The target is an EVE domain-containing protein from Alkalicoccus. Its site is built mostly from loops, with contributions from strands and a helix, and mixes aromatic side chains with polar and positively charged ones.

Target sequence: MAQQSSSYLLNTNFKYNPEAHEAMLREGKAAAFYSPWKEKIERIQEGDRVFLYQSGTGIVAVGIGSGILDTQEYRGDPEEEYFTPLDQFHILKTPLSAPEMRQAAQSQFMFAQTMIALKQAQSDRLWNYIQENRL

The starting design is a helical minibinder of 94 residues: SEEKREKRRKAKEIMQKMFEASVKAVKARKNGDDPDVVDDYYYAILKLSEEARDLDPEEKEKVKRFRVGLANLLESGNGSVESLEKVKEKLLDQ

The predicted pose of the binder on its target:
Amino acid sequence: MAQQSSSYLLNTNFKYNPEAHEAMLREGKAAAFYSPWKEKIERIQEGDRVFLYQSGTGIVAVGIGSGILDTQEYRGDPEEEYFTPLDQFHILKTPLSAPEMRQAAQSQFMFAQTMIALKQAQSDRLWNYIQENRL
Amino acid sequence: SEEKREKRRKAKEIMQKMFEASVKAVKARKNGDDPDVVDDYYYAILKLSEEARDLDPEEKEKVKRFRVGLANLLESGNGSVESLEKVKEKLLDQ
Repeated sequence: MAQQSSSYLLNTNFKYNPEAHEAMLREGKAAAFYSPWKEKIERIQEGDRVFLYQSGTGIVAVGIGSGILDTQEYRGDPEEEYFTPLDQFHILKTPLSAPEMRQAAQSQFMFAQTMIALKQAQSDRLWNYIQENRL
Repeated sequence: SEEKREKRRKAKEIMQKMFEASVKAVKARKNGDDPDVVDDYYYAILKLSEEARDLDPEEKEKVKRFRVGLANLLESGNGSVESLEKVKEKLLDQ
């Protein structure tokens, strides 16, 4: 049985946590902090597409789930950061704004969640546009 | 003791503020997708969780469970004021 990969849009929470946002870009990882948000990182499997979204800017980076899940201390609290390294990590030459995302994907997005699963067609259009135009 | 009653009062106050932040987030979502709603909500909840650091372990665990109950509803995309009120009734109003 062939298994399709999933795709996720992850909000880096830049407004509250600019240091963690910068670490995600610098280290090429998807990360989240404290329950119940950190457990969402567990959903990212090897081969899954991940789009990193910066509030107010748009998609700033893309990568592929490595299948590795790890944790570390956050603000003095043990195991309150979950993260997964992203393979084939690329920072976009030009961020893809929310209007541009809607146009490229031909769909709406539910930005009011920290991480959302994208439908396959939505992900394919968005991924292909970025690969062809923004890397 | 009086100190223990004070910490319970503070925990209840923190959880009430978390509830209010969650209701604000649900109402903002109903009015349209705003990319900043999640960041504003996340900021408010984490700041309130920081205020809970000095509580006794039992009260800190109550605050954490309340936070998780509210946030799970918001992160499901299906949260409503009514569903948030049920979490409050179950976990705070006892």

The binder faces the site with its second and third helices. Helix 2 lies along target Lys15, Tyr16, Tyr34, Trp37, Phe111 and Ala112, while helix 3 meets target Ser35, Pro36, Trp37, Lys40 and Gln113. Every structure and outcome here comes from computer prediction, and none has been confirmed by experiment. Each round makes changes to the best binder so far, called the parent, and is judged against it.

The first round, Glu3Thr + Leu74Ile, scores above the starting design. Binder position 3 lies in a loop at the start of the chain and position 74 in helix 3. Neither holds a steady contact with the target before or after, so the contacts leave the result unexplained. Both changes are carried forward.

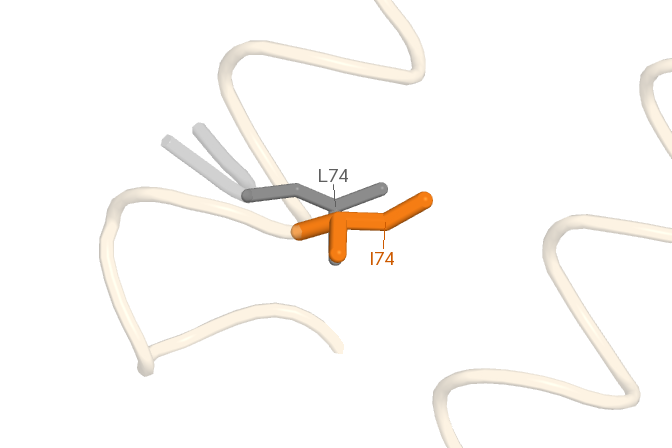
Leu74Ile, with no target residue near enough to draw; close-ups show the old side chain in gray, the new in orange and target residues in blue. Only one of the repeated predictions is pictured each time, with dashes for its possible hydrogen bonds; the discussion ignores those that don't recur across predictions.

Arg53His + Arg67Tyr brings a large predicted loss. On helix 2, His53 gains hydrogen bonds to target Asp77 and the backbone of target Arg75. On helix 3, Tyr67 still rests against target Trp37 but lacks the arginine's hydrogen bond to the target's Ser35 backbone, and neighboring Val68 loses its hold on that loop. A rigid ring may be a poor substitute for arginine's long, flexible hydrogen bond donor.

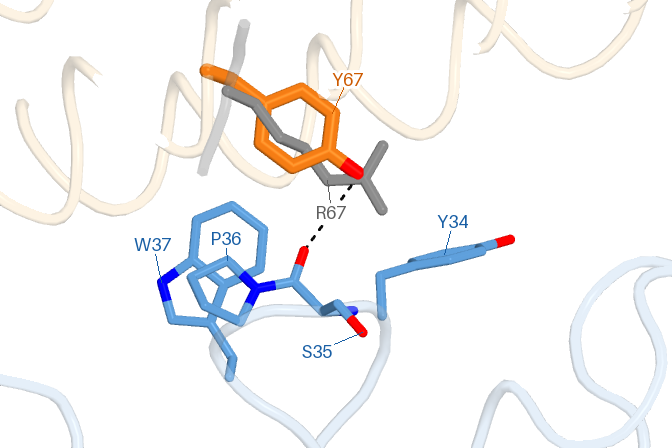
Arg67Tyr beside target Tyr34, Ser35, Pro36 and Trp37.

With Leu46Met + Glu50Asp, both in helix 2, predicted affinity is higher. Leu46 lay against target Tyr34 and Trp37; methionine keeps the tryptophan and reaches target Asn13 and Tyr16. The shorter Asp50 preserves a salt bridge to target Arg75 while moving its hydrogen bond from target Tyr74 to Tyr16. Binder Tyr43 also gains a hydrogen bond to target Asn11. The pair seems to settle the helix toward target Tyr16, and this design becomes the parent.

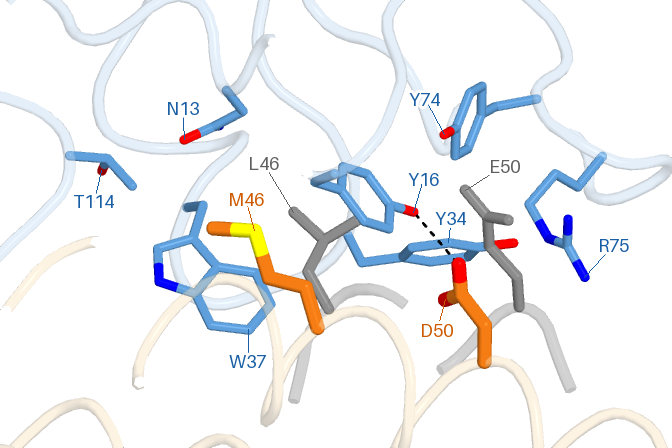
Leu46Met and Glu50Asp among target Asn13, Tyr16, Tyr34, Trp37, Tyr74 and Arg75.

Tyr43Gln + Val68Ser scores about level with the parent, which stays. On helix 2, glutamine gives up the tyrosine's hydrogen bond to target Asn11 but bonds to target Ser55 and the backbone of target Lys15 and Tyr16. On helix 3, the small serine stays against target Pro36 while losing target Ser35. The polar surroundings of position 43 apparently accept more than one pattern of hydrogen bonds.

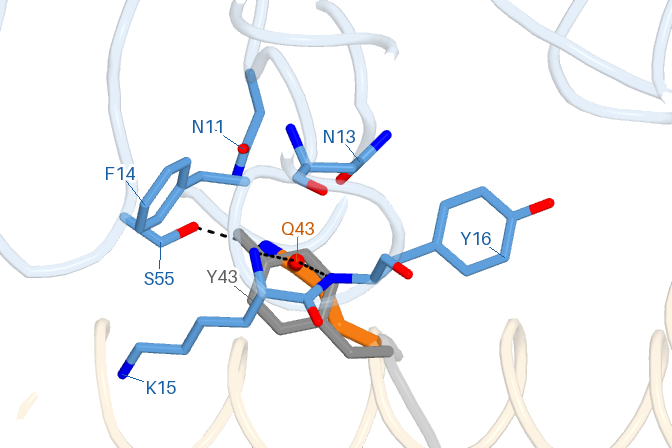
Tyr43Gln near target Asn11, Asn13, Lys15, Tyr16 and Ser55.

Arg29Lys + Met46Gly leaves predicted affinity essentially unchanged, and neither change is kept. Position 29, in helix 1, only grazes the target with either residue. Glycine gives up the methionine's packing against target Asn13, Tyr16 and Trp37, while binder Asp40 gains contacts with target Lys15 and Tyr16. Either Met46 contributes less than its contacts suggest or its neighbors compensate.

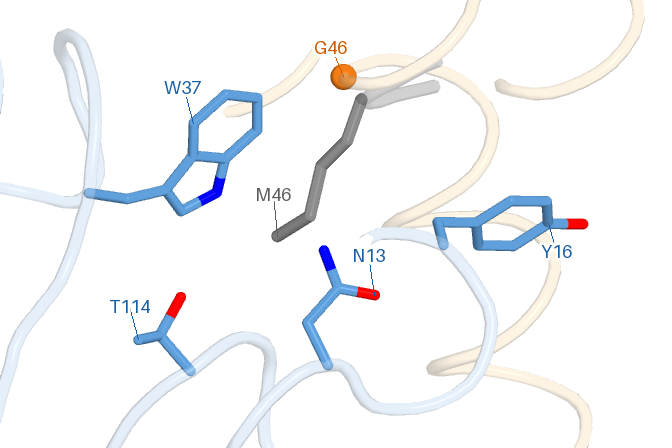
Met46Gly with target Asn13, Tyr16, Trp37 and Thr114.

Val68Glu + Glu89Ala scores far below the parent. Position 89, in helix 4, has no lasting target contact in either form, which points suspicion at position 68. Glutamate there still touches target Ser35 but loses target Pro36. A long, charged side chain plausibly suits the proline's nonpolar ring less well than valine or the compact serine.

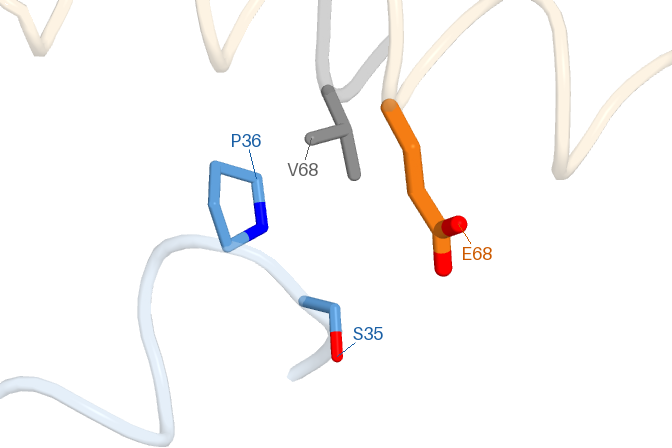
Val68Glu next to target Ser35 and Pro36.

Predicted affinity is much lower for Tyr42His + Arg67Asn. Tyr42, in helix 2, covered target Trp37, Ala112 and Gln113; histidine keeps the tryptophan and hydrogen bonds to target Asn13 instead. Asn67 appears too short to replace the arginine, barely reaching target Ser35 and Trp37. The binder shifts on the site, and its Tyr43 loses several partners. Like the tyrosine at position 67, asparagine forfeits the backbone hydrogen bond.

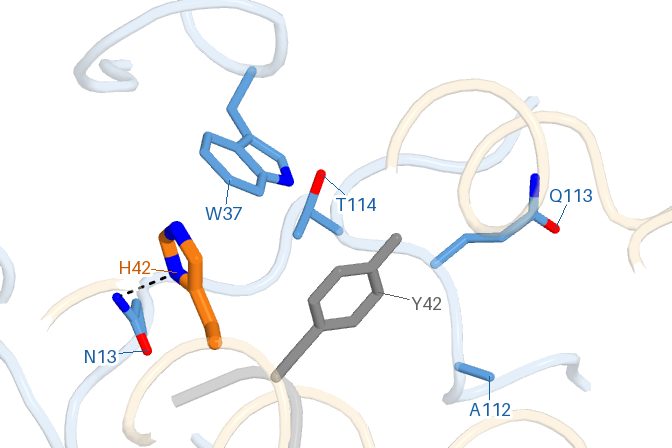
Tyr42His among target Asn13, Trp37, Ala112, Gln113 and Thr114.

Asp50Ser + Ala71Asp produces a large predicted loss. Serine abandons the links to target Tyr16 and Arg75. Ala71, in helix 3, sat against target Pro36 and Trp37; aspartate keeps both, adding a hydrogen bond to the tryptophan and a salt bridge to target Lys40. Yet the binder moves. The missing acid at 50, the cost of burying one at 71, or both could be responsible.

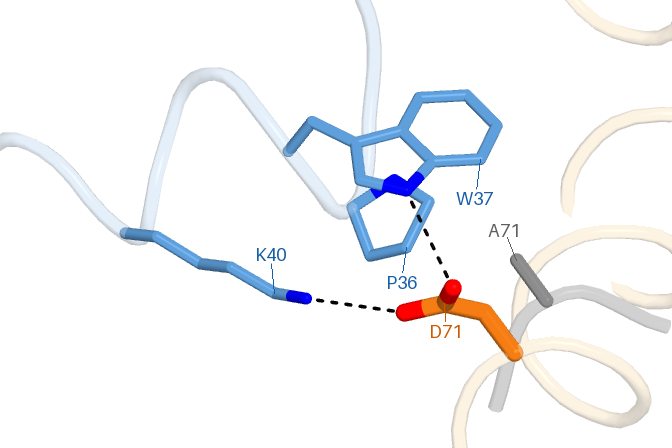
Ala71Asp against target Pro36, Trp37 and Lys40.

Asn72Phe + Glu75Met, both in helix 3, falls far below the parent in predicted affinity. In the parent, Asn72 just brushes target Pro36, while Glu75 forms a salt bridge with target Lys40 and leans on target Gln113. The variant cannot be placed on the target with confidence, so its contacts are unknown, though methionine cannot supply the charge pair.

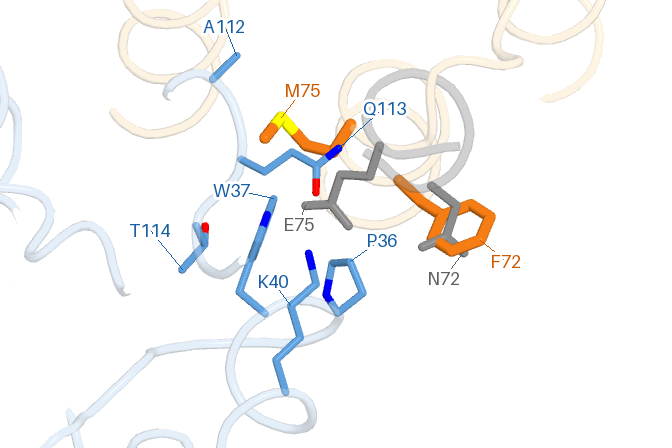
Asn72Phe and Glu75Met near target Pro36, Trp37, Lys40 and Gln113.

For Lys60Ala + Glu75Tyr, the predicted loss is large. These helix 3 changes remove the charges that paired binder Lys60 with target Asp77 and binder Glu75 with target Lys40. Again no reliable arrangement of the complex emerges. The salt bridges may help fix the helix in place, but their separate worth cannot be read here.

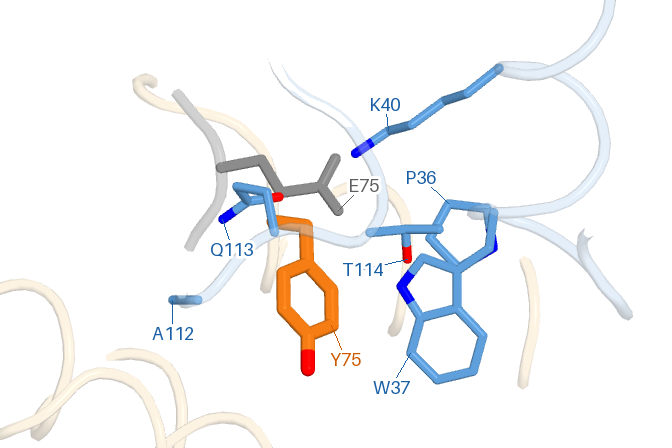
Glu75Tyr near target Trp37, Lys40, Gln113 and Thr114.

Lys60Glu + Ala71Met scores far below the parent. Reversing the charge at 60 ends the salt bridge to target Asp77. Methionine touches the same target Pro36 and Trp37 as alanine, finding no new partner for its bulk, while on helix 2 Asp36 and Tyr43 lose hydrogen bonds. Crowding at 71 and the lost charge pair are both plausible causes.

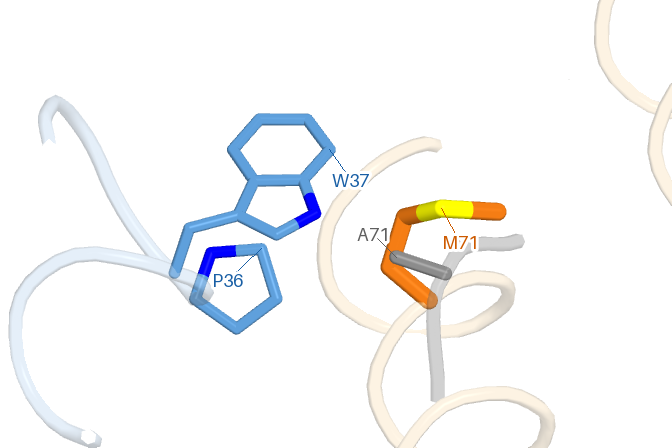
Ala71Met against target Pro36 and Trp37.

Val68Ile + Ala71Glu lowers predicted affinity sharply. Isoleucine keeps target Pro36 but loses target Ser35. Glutamate reaches target Lys40 and Gln113, forming a salt bridge with the lysine, but leaves target Trp37, as does binder Tyr42. Enlarging both residues may push the binder off the tryptophan.

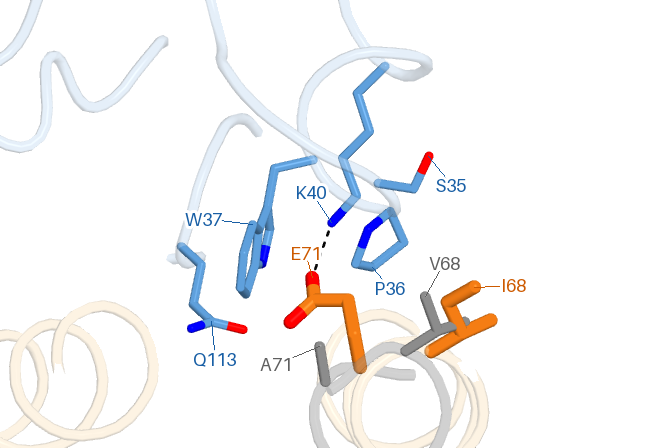
Val68Ile and Ala71Glu with target Ser35, Pro36, Trp37, Lys40 and Gln113.

Lys60Phe + Glu75Leu gives a large predicted loss. Phenylalanine finds no steady partner in place of target Asp77. Leucine nestles against target Trp37, Lys40 and Gln113, and its backbone hydrogen bonds to the glutamine, but it cannot balance the lysine's charge. Nonpolar contact seems inadequate payment for the lost salt bridges.

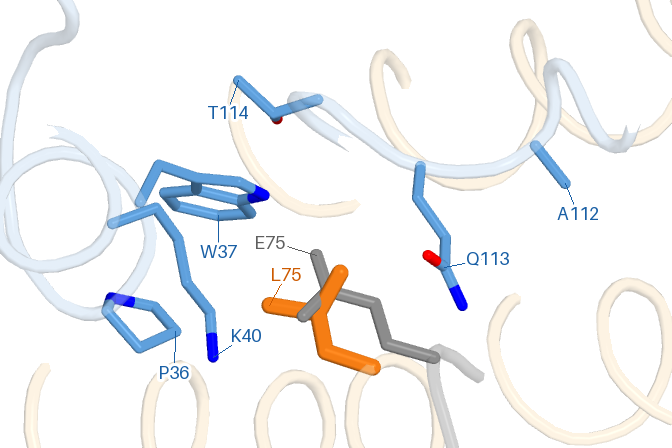
Glu75Leu among target Trp37, Lys40, Gln113 and Thr114.

Asp39Leu + Ile45Phe, both in helix 2, yields a predicted gain. Leucine gives up a hydrogen bond to target Asn11 and only skims the surface near target Ser55 and Phe111. Phenylalanine reaches target Trp37, which Ile45 did not steadily touch in the parent, and binder Glu75 now meets that ring too. Fuller enclosure of the tryptophan is a likely benefit, and shedding a charge at 39 may also help. The pair is carried forward as the new parent.

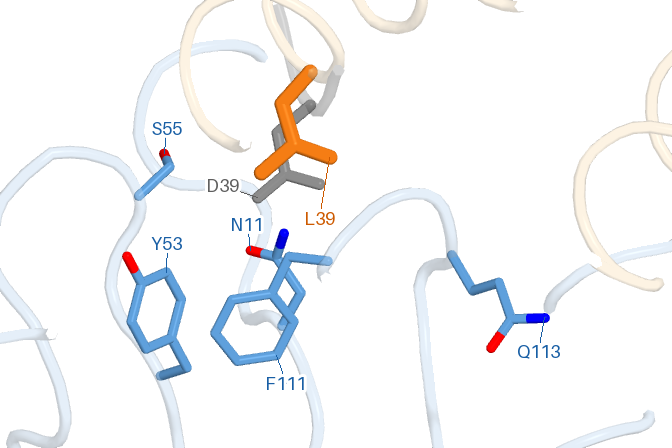
Asp39Leu near target Asn11, Tyr53, Ser55, Phe111 and Gln113.

Val38Ile + Ala71Arg scores far below this parent. On helix 2, isoleucine meets target Ala112 just as valine did. Arginine keeps target Pro36 and Trp37 and adds a hydrogen bond to the target's Ala112 backbone, but binder Glu75 loses its grip on target Thr114. Acidic, nonpolar and basic replacements for Ala71 have all accompanied large losses, which suggests a limit on size, although each came with another change.

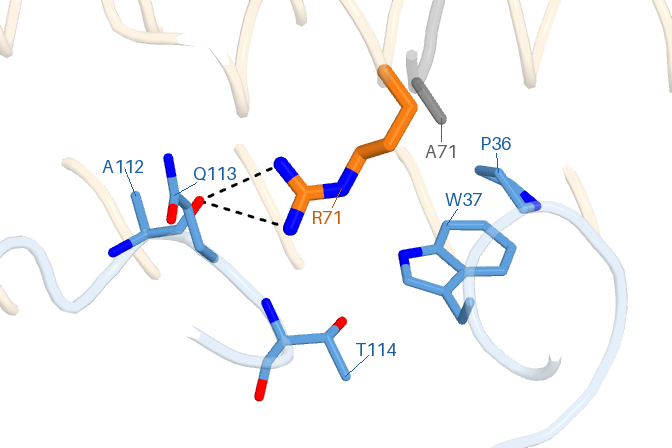
Ala71Arg among target Pro36, Trp37, Ala112, Gln113 and Thr114.

Ile74Val + Ser76Ala makes no clear difference to predicted affinity, so the parent stands. These helix 3 residues lay at the fringe of the site, near target Gln113, and their smaller replacements make no steady contact. Little seems to depend on that light touch.

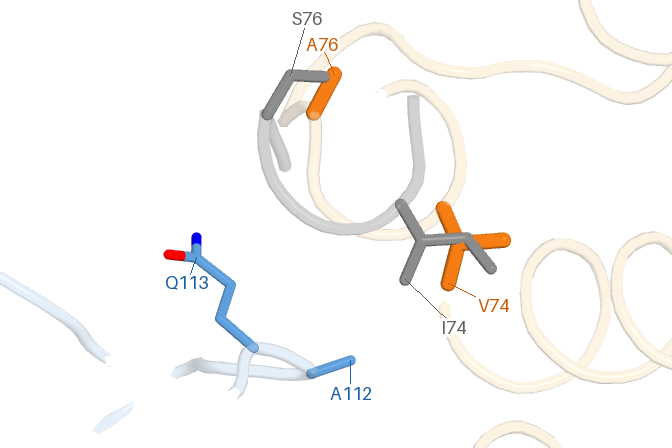
Ile74Val and Ser76Ala near target Ala112 and Gln113.

Tyr42Ile + Gly69Ala scores on a par with the parent and is set aside. Isoleucine loses the tyrosine's hydrogen bond and close packing with target Trp37, while binder Pro35 and Leu39 gain contacts with target Ala112 and Gln113, respectively. Position 69, in helix 3, stays clear of the target. This tolerance hints that Arg67Asn was the costlier partner of Tyr42His, though the parent has changed since.

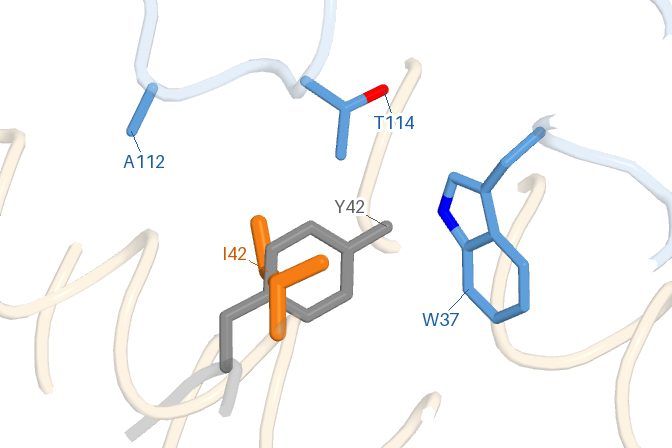
Tyr42Ile beside target Trp37, Ala112 and Thr114.

With Asp36Pro + Lys47Gly, predicted affinity is lower, and the parent is retained. Proline loses the aspartate's hydrogen bond to the target's Gly56 backbone, and glycine removes the lysine's contact with target Tyr16. New contacts from binder Asp40 to target Lys15 and Tyr16 apparently fail to compensate. Both replacements can also unsettle a helix, here helix 2.

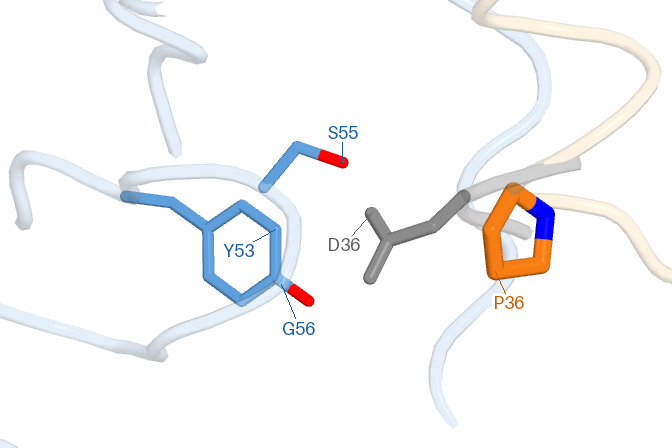
Asp36Pro near target Tyr53, Ser55 and Gly56.

The best design overall carries Glu3Thr + Leu74Ile, Leu46Met + Glu50Asp and Asp39Leu + Ile45Phe. It scores far above the start, and its interface is predicted with confidence.

Final sequence: SETKREKRRKAKEIMQKMFEASVKAVKARKNGDDPDVVLDYYYAFMKLSDEARDLDPEEKEKVKRFRVGLANLIESGNGSVESLEKVKEKLLDQ

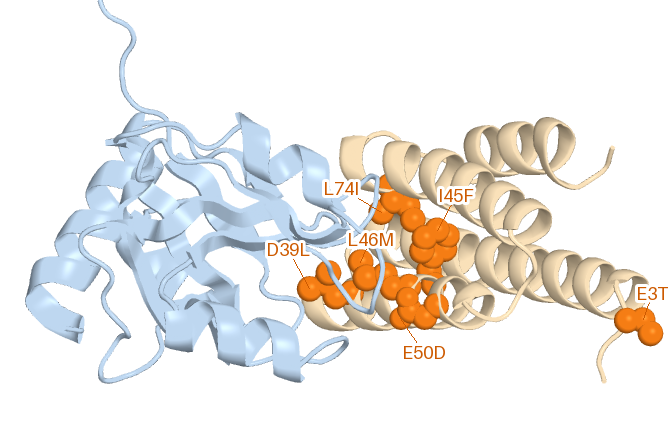
The whole final complex, with the target in pale blue, the binder in pale orange and side chains that differ from the start as orange spheres.

The predictions favor a binder that surrounds target Trp37 and fastens the edges with polar contacts, though paired changes leave individual contributions uncertain. On helix 2, they favor an aromatic residue at 45 against the tryptophan, together with leucine at 39, and aspartate at 50 between target Tyr16 and Arg75. Position 43 suits a hydrogen bonding side chain, while 42 and 46 allow some latitude. On helix 3, they favor arginine at 67 for the target's Ser35 backbone, a compact residue at 68 and alanine at 71 against target Pro36, and glutamate at 75 for target Lys40, with lysine probably worth keeping at 60. They disfavor bulk or charge at 68 and 71, trading the salt bridges for nonpolar contact, and stripping Asp36 and Lys47 together from the binder's second helix.